The target is pro-neuregulin-1 (membrane-bound isoform-like) from Neognathae birds.

Target sequence: PPKLKEMKNQEAAVGQKLVLRCETTSEYPALRFKWLKNGKEITKKNRPENIKIPKKQKKYSELHIYRATLADAGEYACRVSSKLGNDSTKASVIITDTNESTSKIPASTEGTKTSS

Starting antibody Fv, with each chain numbered sequentially: VH: DVQLQESGPSLVKPSQTLSLTCSVTGDSITSNFWSWIRKFPGNRLEYMGFVSQKGRTVYNPSLKSRISITRDTSKNQYYLDLNSVTTEDTATYYCANGSLVYWGQGTLVTVSA VL: DIVLTQSPATLSVTPGNSVSLSCRASQSVSFFLHWYQQKSHESPRLLIKYTSILLSGIPSRFSGSGSGTDFTLSINSVETEDFGMYFCQQDMNFPYTFGGGTKLEIK

Modelled complex:
């Protein structure tokens, strides 16, 4: 079955660009990549305007977040699949508002105290 | 390979600050998120919080404003301070990477008069 | 916080028999449920990530299943080195939480 490299957790300030890369350790035939945020699949129908998923490459897929907002924080997962099996990896994304001493952390934890 | 090692005192008196150090080798603390977790007597585990690549911190609300996680990038170490401890803070404390794959060995801290 | 409830608290088994350990979440965690083994005086060891994906080096007698709120760790033909504590852990919602553990002991 395909094996993924671990995605690193990421942070960015409001307005910045983020790229998450989901990459296999070796080349595998006929890979399919799926992206999820907080357990919900990101599809063409539900994808926010500021998120793009470019056409996959042989070993990887990328999820791009442009002009990040606090709503973009969360737990982003990638699942890769083939006839031989699947693998998954996750990255936590923090978005920090530099004009305030607040940040949004992964998945529905509004009001969580952060130090600045 | 990434290795983490906790160090600090094993006994702290109530109302004092519990202070621990995590030394990281095999990775830079500026390239990842780094966590603190504790395990109470009776085997209950609690995720305490993390520090990000840029030094930002996020804490479990259960610890309110008692917790502080800091770091020293020149020493490749990060730290836990837990203020105003009580006997209920007696636990084995672990440092770990952000994905909770690499853990330190754990250090038991007893809070007792 | 998402509460993970593990049952049973203690499970005694004769080597060679199979067991199942339960983890139930207070709300859906989708597939973001992971299993750790912890033996005495050791750090937790990740066995299964994302419900069912076995880590390299973990014996194939271990398997995981479930989704949403109900998850199971299965050990087919338990061996003596399998005794210890087993914890489930979710990382869909912060704060990340762990189950209370199941102690697997050899009968």
């Amino acid at each position: 079955p395909p094996k993924l490299k671990e995605m690193k957790n990421q942070e960015a300030a409001v307005g910045q660009k983020l790229v998450l890369r989901c990459e296999t350790t070796s080349e595998y035939p006929a890979l399919r990549f799926k992206w999820l945020k907080n357990g919900k699949e990101i599809t063409k129908k539900n994808r926010p305007e500021n998120i793009k998923i470019p056409k996959k490459q042989k070993k990887y897929s990328e999820l791009h977040i442009y002009r990040a907002t606090l709503a973009d924080a969360g737990e982003y997962a990638c699942r890769v699949s083939s006839k031989l099996g699947n693998d998954s990896t996750k990255a936590s994304v923090i978005i920090t508002d530099t004009n305030e001493s607040t940040s949004k952390i992964p998945a529905s934890t509004e009001g969580t105290k952060t130090s600045s | 390979d990434v290795q983490l090692q906790e160090s600090g005192p094993s006994l702290v008196k109530p109302s004092q600050t519990l202070s621990l150090t995590c030394s990281v080798t095999g990775d830079s603390i500026t390239s990842n998120f780094w966590s603190w977790i504790r395990k109470f007597p009776g085997n209950r585990l609690e995720y305490m919080g993390f520090v990000s690549q840029k030094g930002r911190t996020v804490y479990n609300p259960s610890l309110k404003s008692r917790i502080s996680i800091t770091r020293d990038t020149s020493k490749n170490q990060y730290y836990l301070d837990l203020n105003s401890v009580t006997t209920e803070d007696t636990a084995t404390y672990y440092c770990a990477n952000g994905s909770l794959v690499y853990w330190g060995q754990g250090t038991l801290v007893t809070v007792s008069a | 916080d998402i509460v993970l409830t593990q049952s049973p608290a203690t499970l005694s088994v004769t080597p060679g028999n199979s067991v199942s350990l339960s983890c139930r979440a207070s709300q859906s965690v989708s597939f973001f449920l992971h299993w750790y083994q912890q033996k005495s005086h050791e750090s937790p060891r990740l066995l299964i990530k994302y419900t069912s994906i076995l880590l390299s080096g973990i014996p194939s007698r271990f398997s995981g299943s479930g989704s949403g709120t109900d998850f199971t760790l299965s050990i087919n033909s338990v061996e003596t080195e399998d005794f210890g504590m087993y914890f489930c852990q979710q990382d869909m919602n912060f704060p990340y939480t762990f189950g209370g553990g199941t102690k697997l002991e050899i009968k």

All structures here are models, and every effect on binding is predicted from them rather than measured.

Trial 1 is heavy Y59S + light Y50D. Heavy Tyr59, in CDR-H2, has no steady contact with the target. Light Tyr50, in CDR-L2, lies against target Ser88, Thr89 and Lys90 and hydrogen-bonds to the Lys90 backbone. Computed binding goes down, and the variant cannot be placed reliably on the target. A short, charged aspartate probably cannot cover this strand as a ring does, though the two mutations are not separated here.

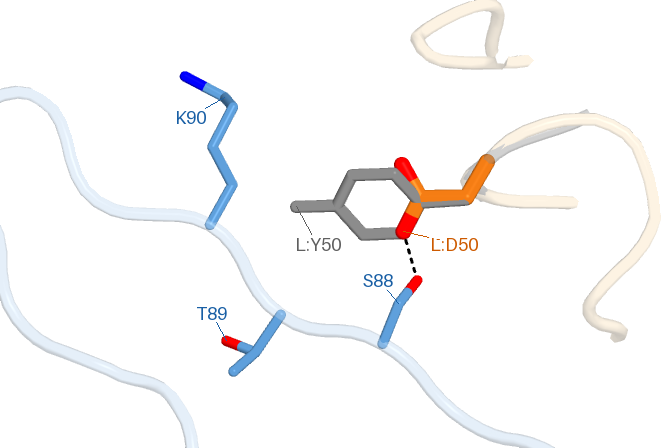
Light Y50D beside target Ser88, Thr89 and Lys90, with the old side chain in gray, the new one in orange and target residues in blue. The close-ups each come from a single predicted structure, whose polar contacts are dashed; some don't hold up in repeat predictions, and the text doesn't count them.

Trial 2 is light K49I + light I53L. Framework residue Lys49 forms a salt bridge with target Asp87, and Ile53, in CDR-L2, rests against target Asp87 and Ser88. The predicted effect is negative, with no dependable model of the complex. Isoleucine cannot pair with a carboxylate, so removing the lysine's charge is a plausible cause, although leucine's different branching may also matter.

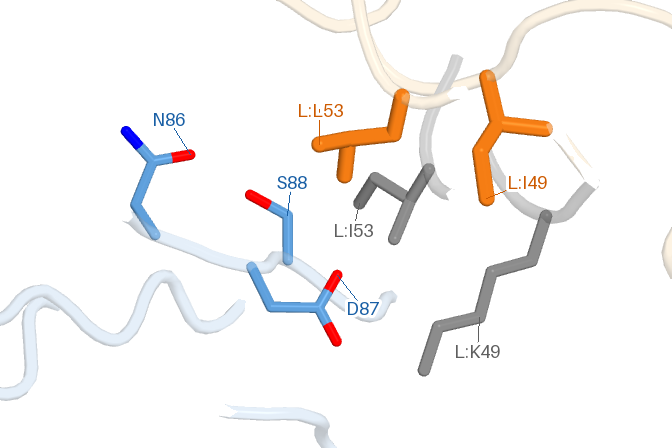
Light K49I + light I53L near target Asn86, Asp87 and Ser88.

Trial 3 is heavy Q53K + heavy G98R. Gln53, in CDR-H2, hydrogen-bonds to the backbone of target Asn9, while Gly98, in CDR-H3, only grazes that residue. The pair is predicted to boost binding and becomes the running best. In a shifted pose, heavy Lys53 keeps the Asn9 bond, and both it and heavy Lys54 gain backbone hydrogen bonds with target Glu11. Heavy Arg98 lies against target Asn9 and Ser92 and hydrogen-bonds to both. There are costs: the arginine sits near the like charge of target Lys90, heavy Arg56 loses its salt bridge to target Glu11, and heavy Ser99 loses its hydrogen bond to target Glu6. Filling the space beside a glycine with a long polar side chain may outweigh these, but neither mutation can take the credit alone.

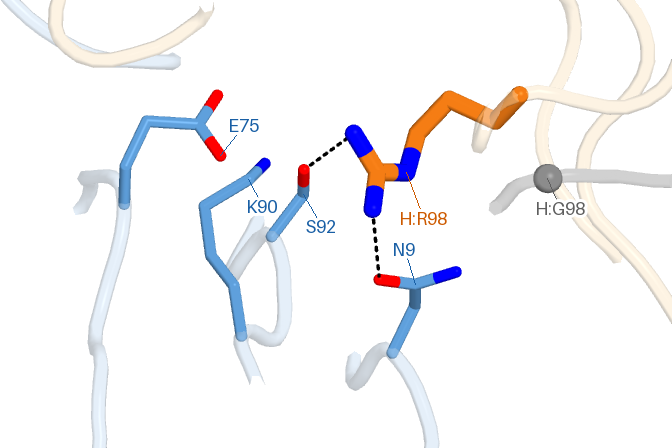
Heavy G98R among target Asn9, Glu75, Lys90 and Ser92.

Trial 4 is light D91T + light F94D, both in CDR-L3. Asp91 sits against target Lys90 in a salt bridge, and Phe94 contacts target Thr109. The result is a large predicted loss, and the binding mode becomes uncertain. Threonine cannot balance the lysine's charge, and the new aspartate brings a negative charge to a region near target Glu75. Either could contribute.

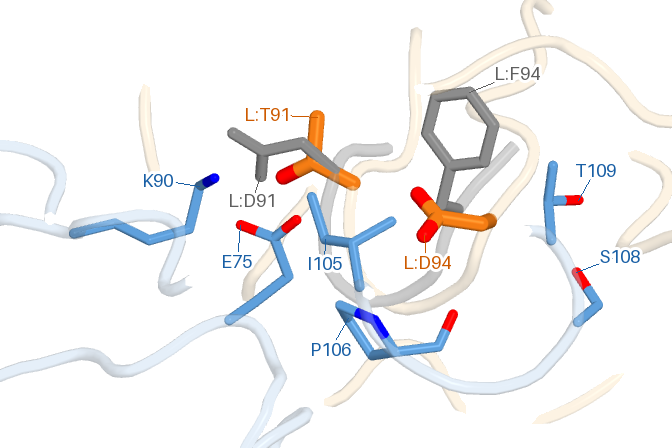
Light D91T + light F94D laid onto the earlier pose, with target Glu75, Lys90, Ile105 and Thr109 among the residues drawn.

Trial 5 is light Y50F + light N93H. Tyr50 covers target Ser88 and Thr89 and bonds to the Lys90 backbone, while Asn93, in CDR-L3, brushes target Asn38. Computed binding is essentially unchanged, so the running best stays. The pose shifts, with light Phe50 lying along target Ser88, Thr89 and Lys90, light Ile53 gaining contact with Ser88, and light His93 just reaching target Thr109. The hydrogen bond is gone at no apparent net cost, which suggests that the ring matters more than its hydroxyl.

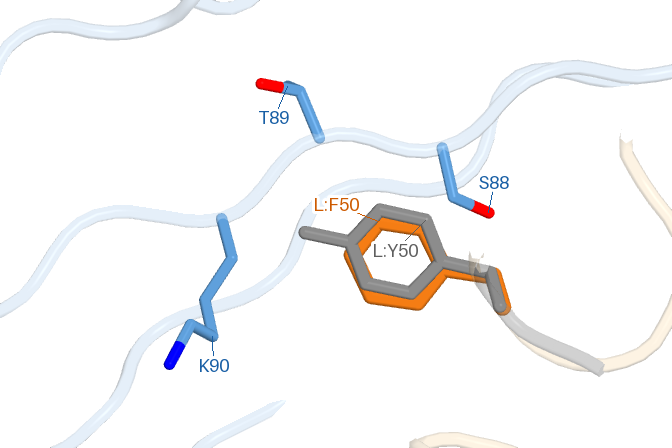
Light Y50F with target Ser88, Thr89 and Lys90.

Trial 6 is heavy F33S + heavy Y59F. Phe33, in CDR-H1, nestles against target Asn9 and Ile94, whereas Tyr59 only skims target Thr109. This pair is computed to be strongly unfavorable and yields no trustworthy pose. Phe33 is the likelier source, since serine removes a broad nonpolar surface next to an isoleucine, while the other mutation removes only a peripheral hydroxyl.

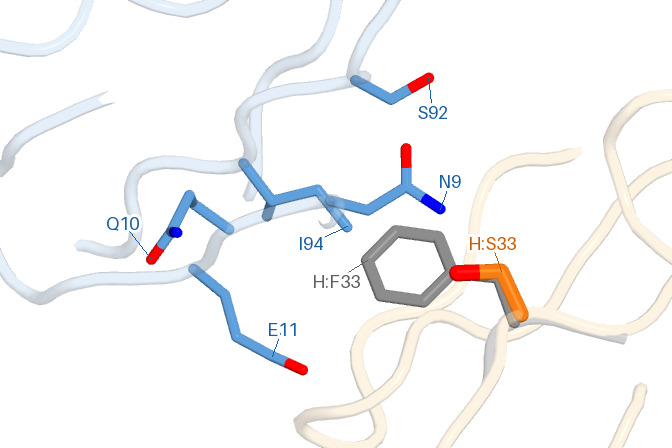
Heavy F33S laid onto the earlier pose, beside target Asn9, Gln10, Glu11, Ser92 and Ile94.

Trial 7 is light D91V alone, replacing the aspartate that pairs with target Lys90. Computed binding goes down sharply, and no clear bound arrangement emerges. Valine is close to aspartate in size but offers the lysine neither a charge nor a hydrogen-bond acceptor. The likely cost is a positive charge left without its partner, which would also fit the threonine variant in trial 4.

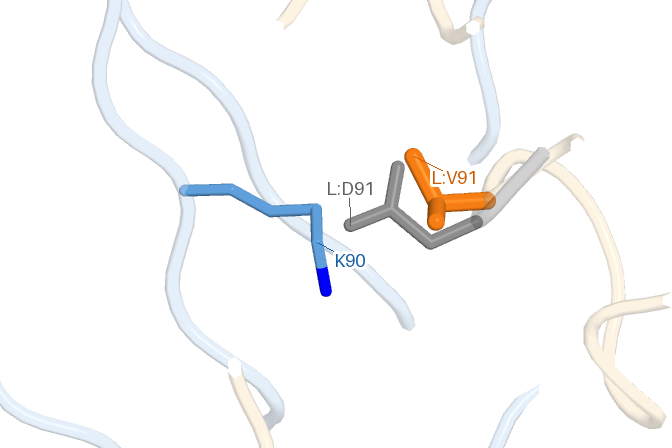
Light D91V laid onto the earlier pose, next to target Lys90.

Trial 8 is heavy Y59G, at the tyrosine that has only a glancing contact with target Thr109. The predicted effect is positive, and the mutation joins the running best. Heavy Gly59 itself makes no lasting contact. Elsewhere, heavy Arg56 regains its salt bridge with target Glu11, and heavy Arg98 trades its hydrogen bond to target Ser92 for one to the Lys90 backbone. The benefit seems indirect, perhaps because glycine lets CDR-H2 settle differently. The serine and phenylalanine tried here earlier came with mutations at well-engaged positions, so they say little about this one.

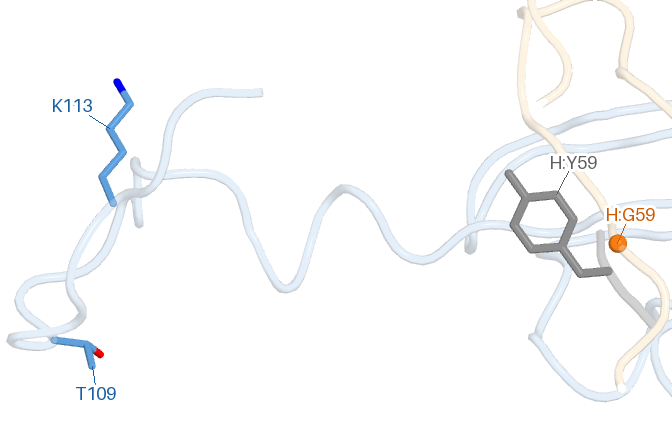
Heavy Y59G with target Thr109 and Lys113.

Trial 9 is heavy V58L, at a CDR-H2 valine in marginal contact with target Ile94. The mutation is predicted to diminish binding. Although larger, heavy Leu58 finds no steady partner on the target. The contacts do not explain this result.

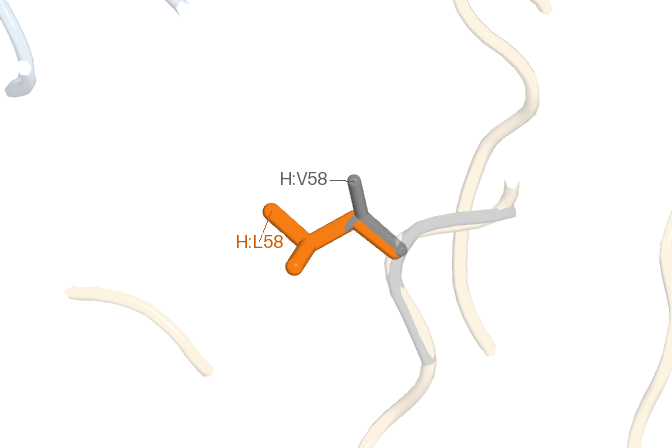
Heavy V58L, with the old binder laid onto the new pose and no target residue close enough to be drawn.

Trial 10 is light Y50S, returning to the tyrosine that spans target Ser88 and Thr89 and bonds to the Lys90 backbone. A large predicted loss follows, and the complex cannot be modelled with confidence. Serine keeps a hydroxyl but gives up the ring and its reach. Set beside the tolerated phenylalanine of trial 5, this points to flat aromatic contact with the strand as the position's main contribution.

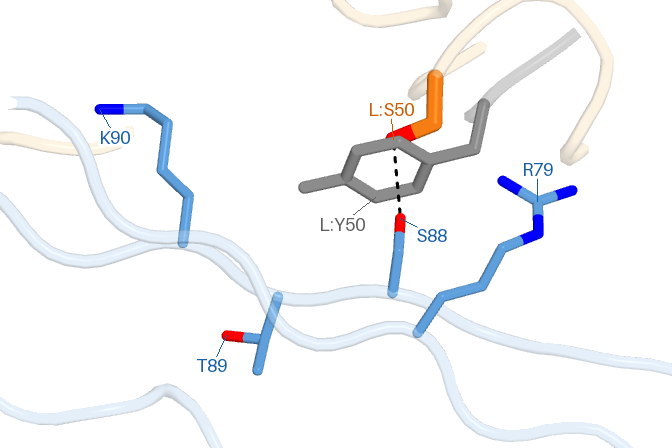
Light Y50S near target Arg79, Ser88, Thr89 and Lys90.

Trial 11 is heavy F50L + light Y50K. Heavy Phe50, in CDR-H2, presses against target Ile94, and light Tyr50 lies along target Ser88 to Lys90 as before. Together they are computed to be unfavorable. The pose shifts, and heavy Leu50 hardly reaches Ile94, while light Lys50 makes a salt bridge with target Asp87 and a hydrogen bond to the Ser88 backbone. Heavy Lys53 and Arg98 lose their bonds to target Asn9 but gain others, Lys53 with target Glu11 and Arg98 with target Glu75 and Ser92. Heavy Phe33 loses contact with Ser92. The new polar links apparently do not make up for the lost aromatic packing, though the cost cannot be divided between the two rings.

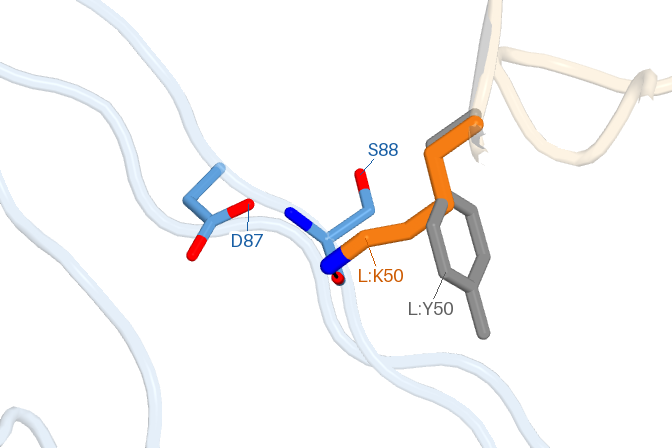
Light Y50K with target Asp87 and Ser88, the old binder laid onto the new pose.

Trial 12 is light D91G, again at the salt-bridge partner of target Lys90. Computed binding drops steeply, leaving the pose unresolved. Glycine removes the side chain altogether, so a clash from the branched valine or threonine cannot be the common explanation. All three lack the carboxylate, which makes the charge pair the most likely requirement.

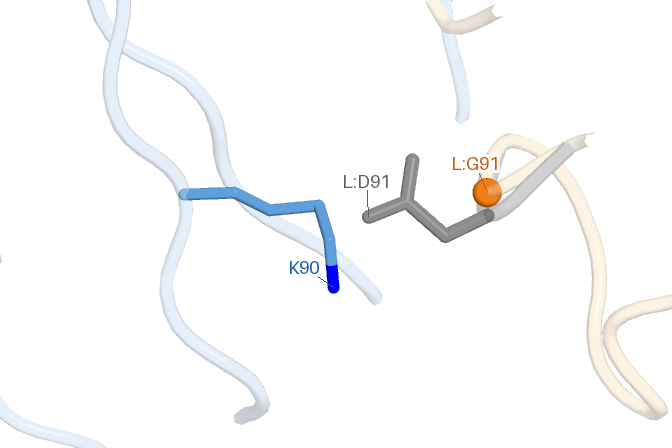
Light D91G laid onto the earlier pose, facing target Lys90.

Trial 13 is light S30N + light F94S. Ser30, in CDR-L1, lightly touches target Gly39, and Phe94 by now has no steady target contact. The pair brings a large predicted gain and is carried forward as the running best. Light Asn30 hydrogen-bonds to the Gly39 backbone, and light Ser94 sits against target Glu110 and hydrogen-bonds to it. As the pose shifts, heavy Arg98 gives up target Asn9 and the Lys90 backbone for a salt bridge with target Glu75. Heavy Lys53 gains a backbone hydrogen bond with target Glu11, and heavy Arg56 meets target Ile105. Both mutations put a hydrogen-bond donor within reach of an acceptor on a target loop, which probably helps, but their shares are unknown.

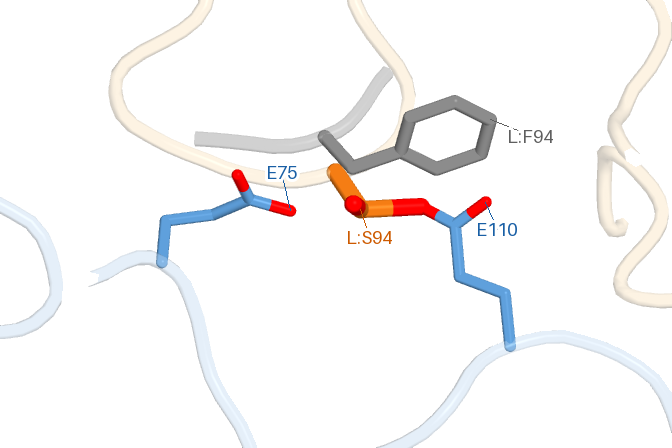
Light F94S with target Glu75 and Glu110.

Trial 14 is light N93G + light S94F. Asn93 is in slight contact with target Asn38, and Ser94 holds its hydrogen bond to target Glu110. The predicted effect is strongly negative. Neither new residue engages the target steadily, and in the altered pose light Tyr96 loses its hydrogen bond to target Lys90, while heavy Arg98 comes close to that lysine's positive charge. Phenylalanine cannot donate a hydrogen bond to Glu110, so the result supports a role for Ser94, although glycine may also loosen CDR-L3. A small donor would likewise suit that glutamate better than the aspartate of trial 4.

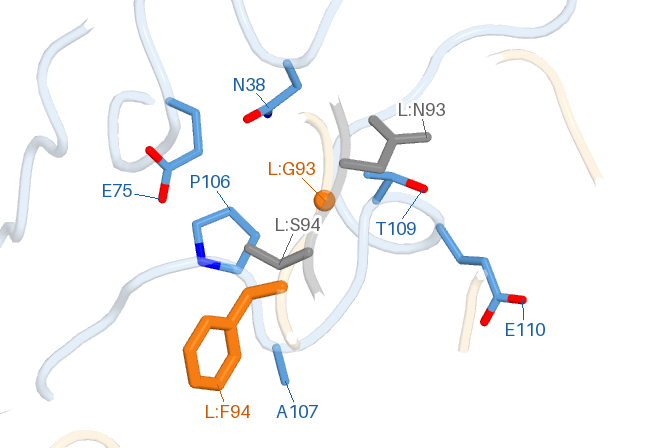
Light N93G + light S94F, with target Asn38, Glu75, Thr109 and Glu110 among the residues drawn.

Trial 15 is heavy R56S + heavy V58Y, both in CDR-H2. Arg56 forms a salt bridge with target Glu11 and leans on target Thr96 and Ile105, while Val58 now contacts target Glu110. The predicted effect is neutral, and neither mutation is kept. Heavy Ser56 hydrogen-bonds to Glu11, heavy Tyr58 makes no lasting contact, and heavy Lys53 loses its backbone bond with Glu11. A neutral donor may be enough here, perhaps because heavy Ser52 and Lys54 also hold this glutamate.

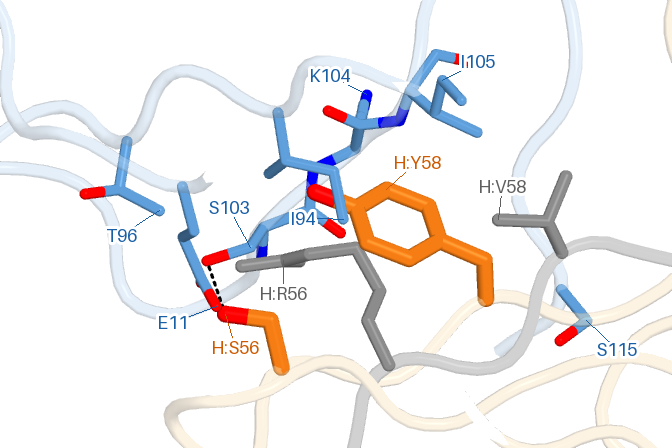
Heavy R56S + heavy V58Y, with target Glu11, Ile94, Thr96 and Ile105 among the residues drawn.

Trial 16 is heavy N32D, at a CDR-H1 asparagine that hydrogen-bonds to target Asn9. Computed binding stays about level, and the running best is retained. The pose moves, but heavy Asp32 still bonds to Asn9. The two side chains have nearly the same shape and both can accept a hydrogen bond, so the added charge seems to matter little.

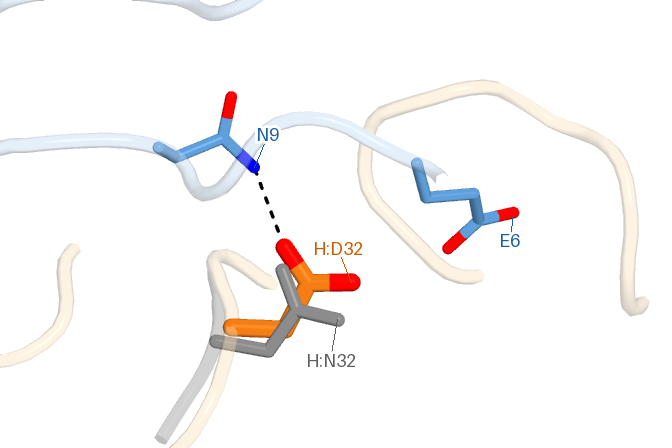
Heavy N32D near target Glu6 and Asn9.

The overall best is the design from trial 13, carrying heavy Q53K + Y59G + G98R and light S30N + F94S. Its modelled interface is confident, and its predicted binding is far better than that of the start.

Final sequence: VH: DVQLQESGPSLVKPSQTLSLTCSVTGDSITSNFWSWIRKFPGNRLEYMGFVSKKGRTVGNPSLKSRISITRDTSKNQYYLDLNSVTTEDTATYYCANRSLVYWGQGTLVTVSA VL: DIVLTQSPATLSVTPGNSVSLSCRASQSVNFFLHWYQQKSHESPRLLIKYTSILLSGIPSRFSGSGSGTDFTLSINSVETEDFGMYFCQQDMNSPYTFGGGTKLEIK

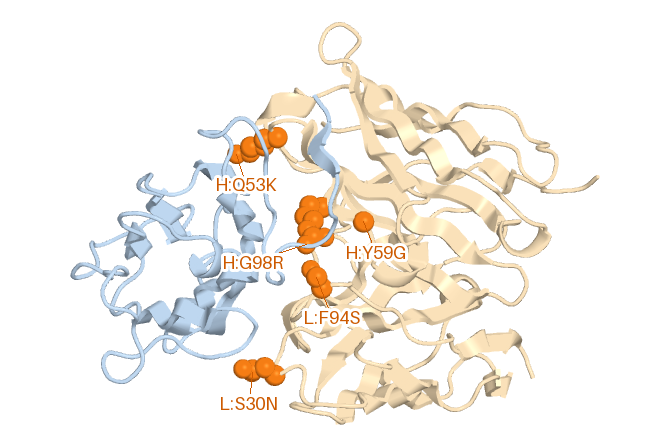
The final complex, with the target in pale blue, the binder in pale orange and the side chains that differ from the start as orange spheres.

Against this target, the predictions most clearly favor an aspartate at light 91 to pair with target Lys90, and an aromatic ring, tyrosine or phenylalanine, at light 50 to cover the strand from target Ser88 to Lys90. On evidence from paired mutations, they also favor keeping light Lys49 opposite target Asp87, and heavy Phe33 and Phe50 against target Ile94. Light Phe31, Phe32 and Tyr96 add contacts around target Leu36, Glu75, Ala77 and Lys90 in the model, but are untested.

Around this core, the predictions favor well-placed polar side chains: serine at light 94 for target Glu110, asparagine at light 30 for the target Gly39 backbone, arginine at heavy 98 for target Glu75 and Ser92, and lysine at heavy 53 beside target Asn9 and Glu11. Each of these arrived as part of a pair, whereas glycine at heavy 59 gives a predicted gain by itself, apparently indirectly. Heavy 32 and 56 look more tolerant, at least among the residues tried, which all keep a polar link to target Asn9 or Glu11. The changes to avoid are removing the charge at light 91, replacing the contacting aromatic rings with small or charged side chains, restoring phenylalanine at light 94, and putting leucine at heavy 58.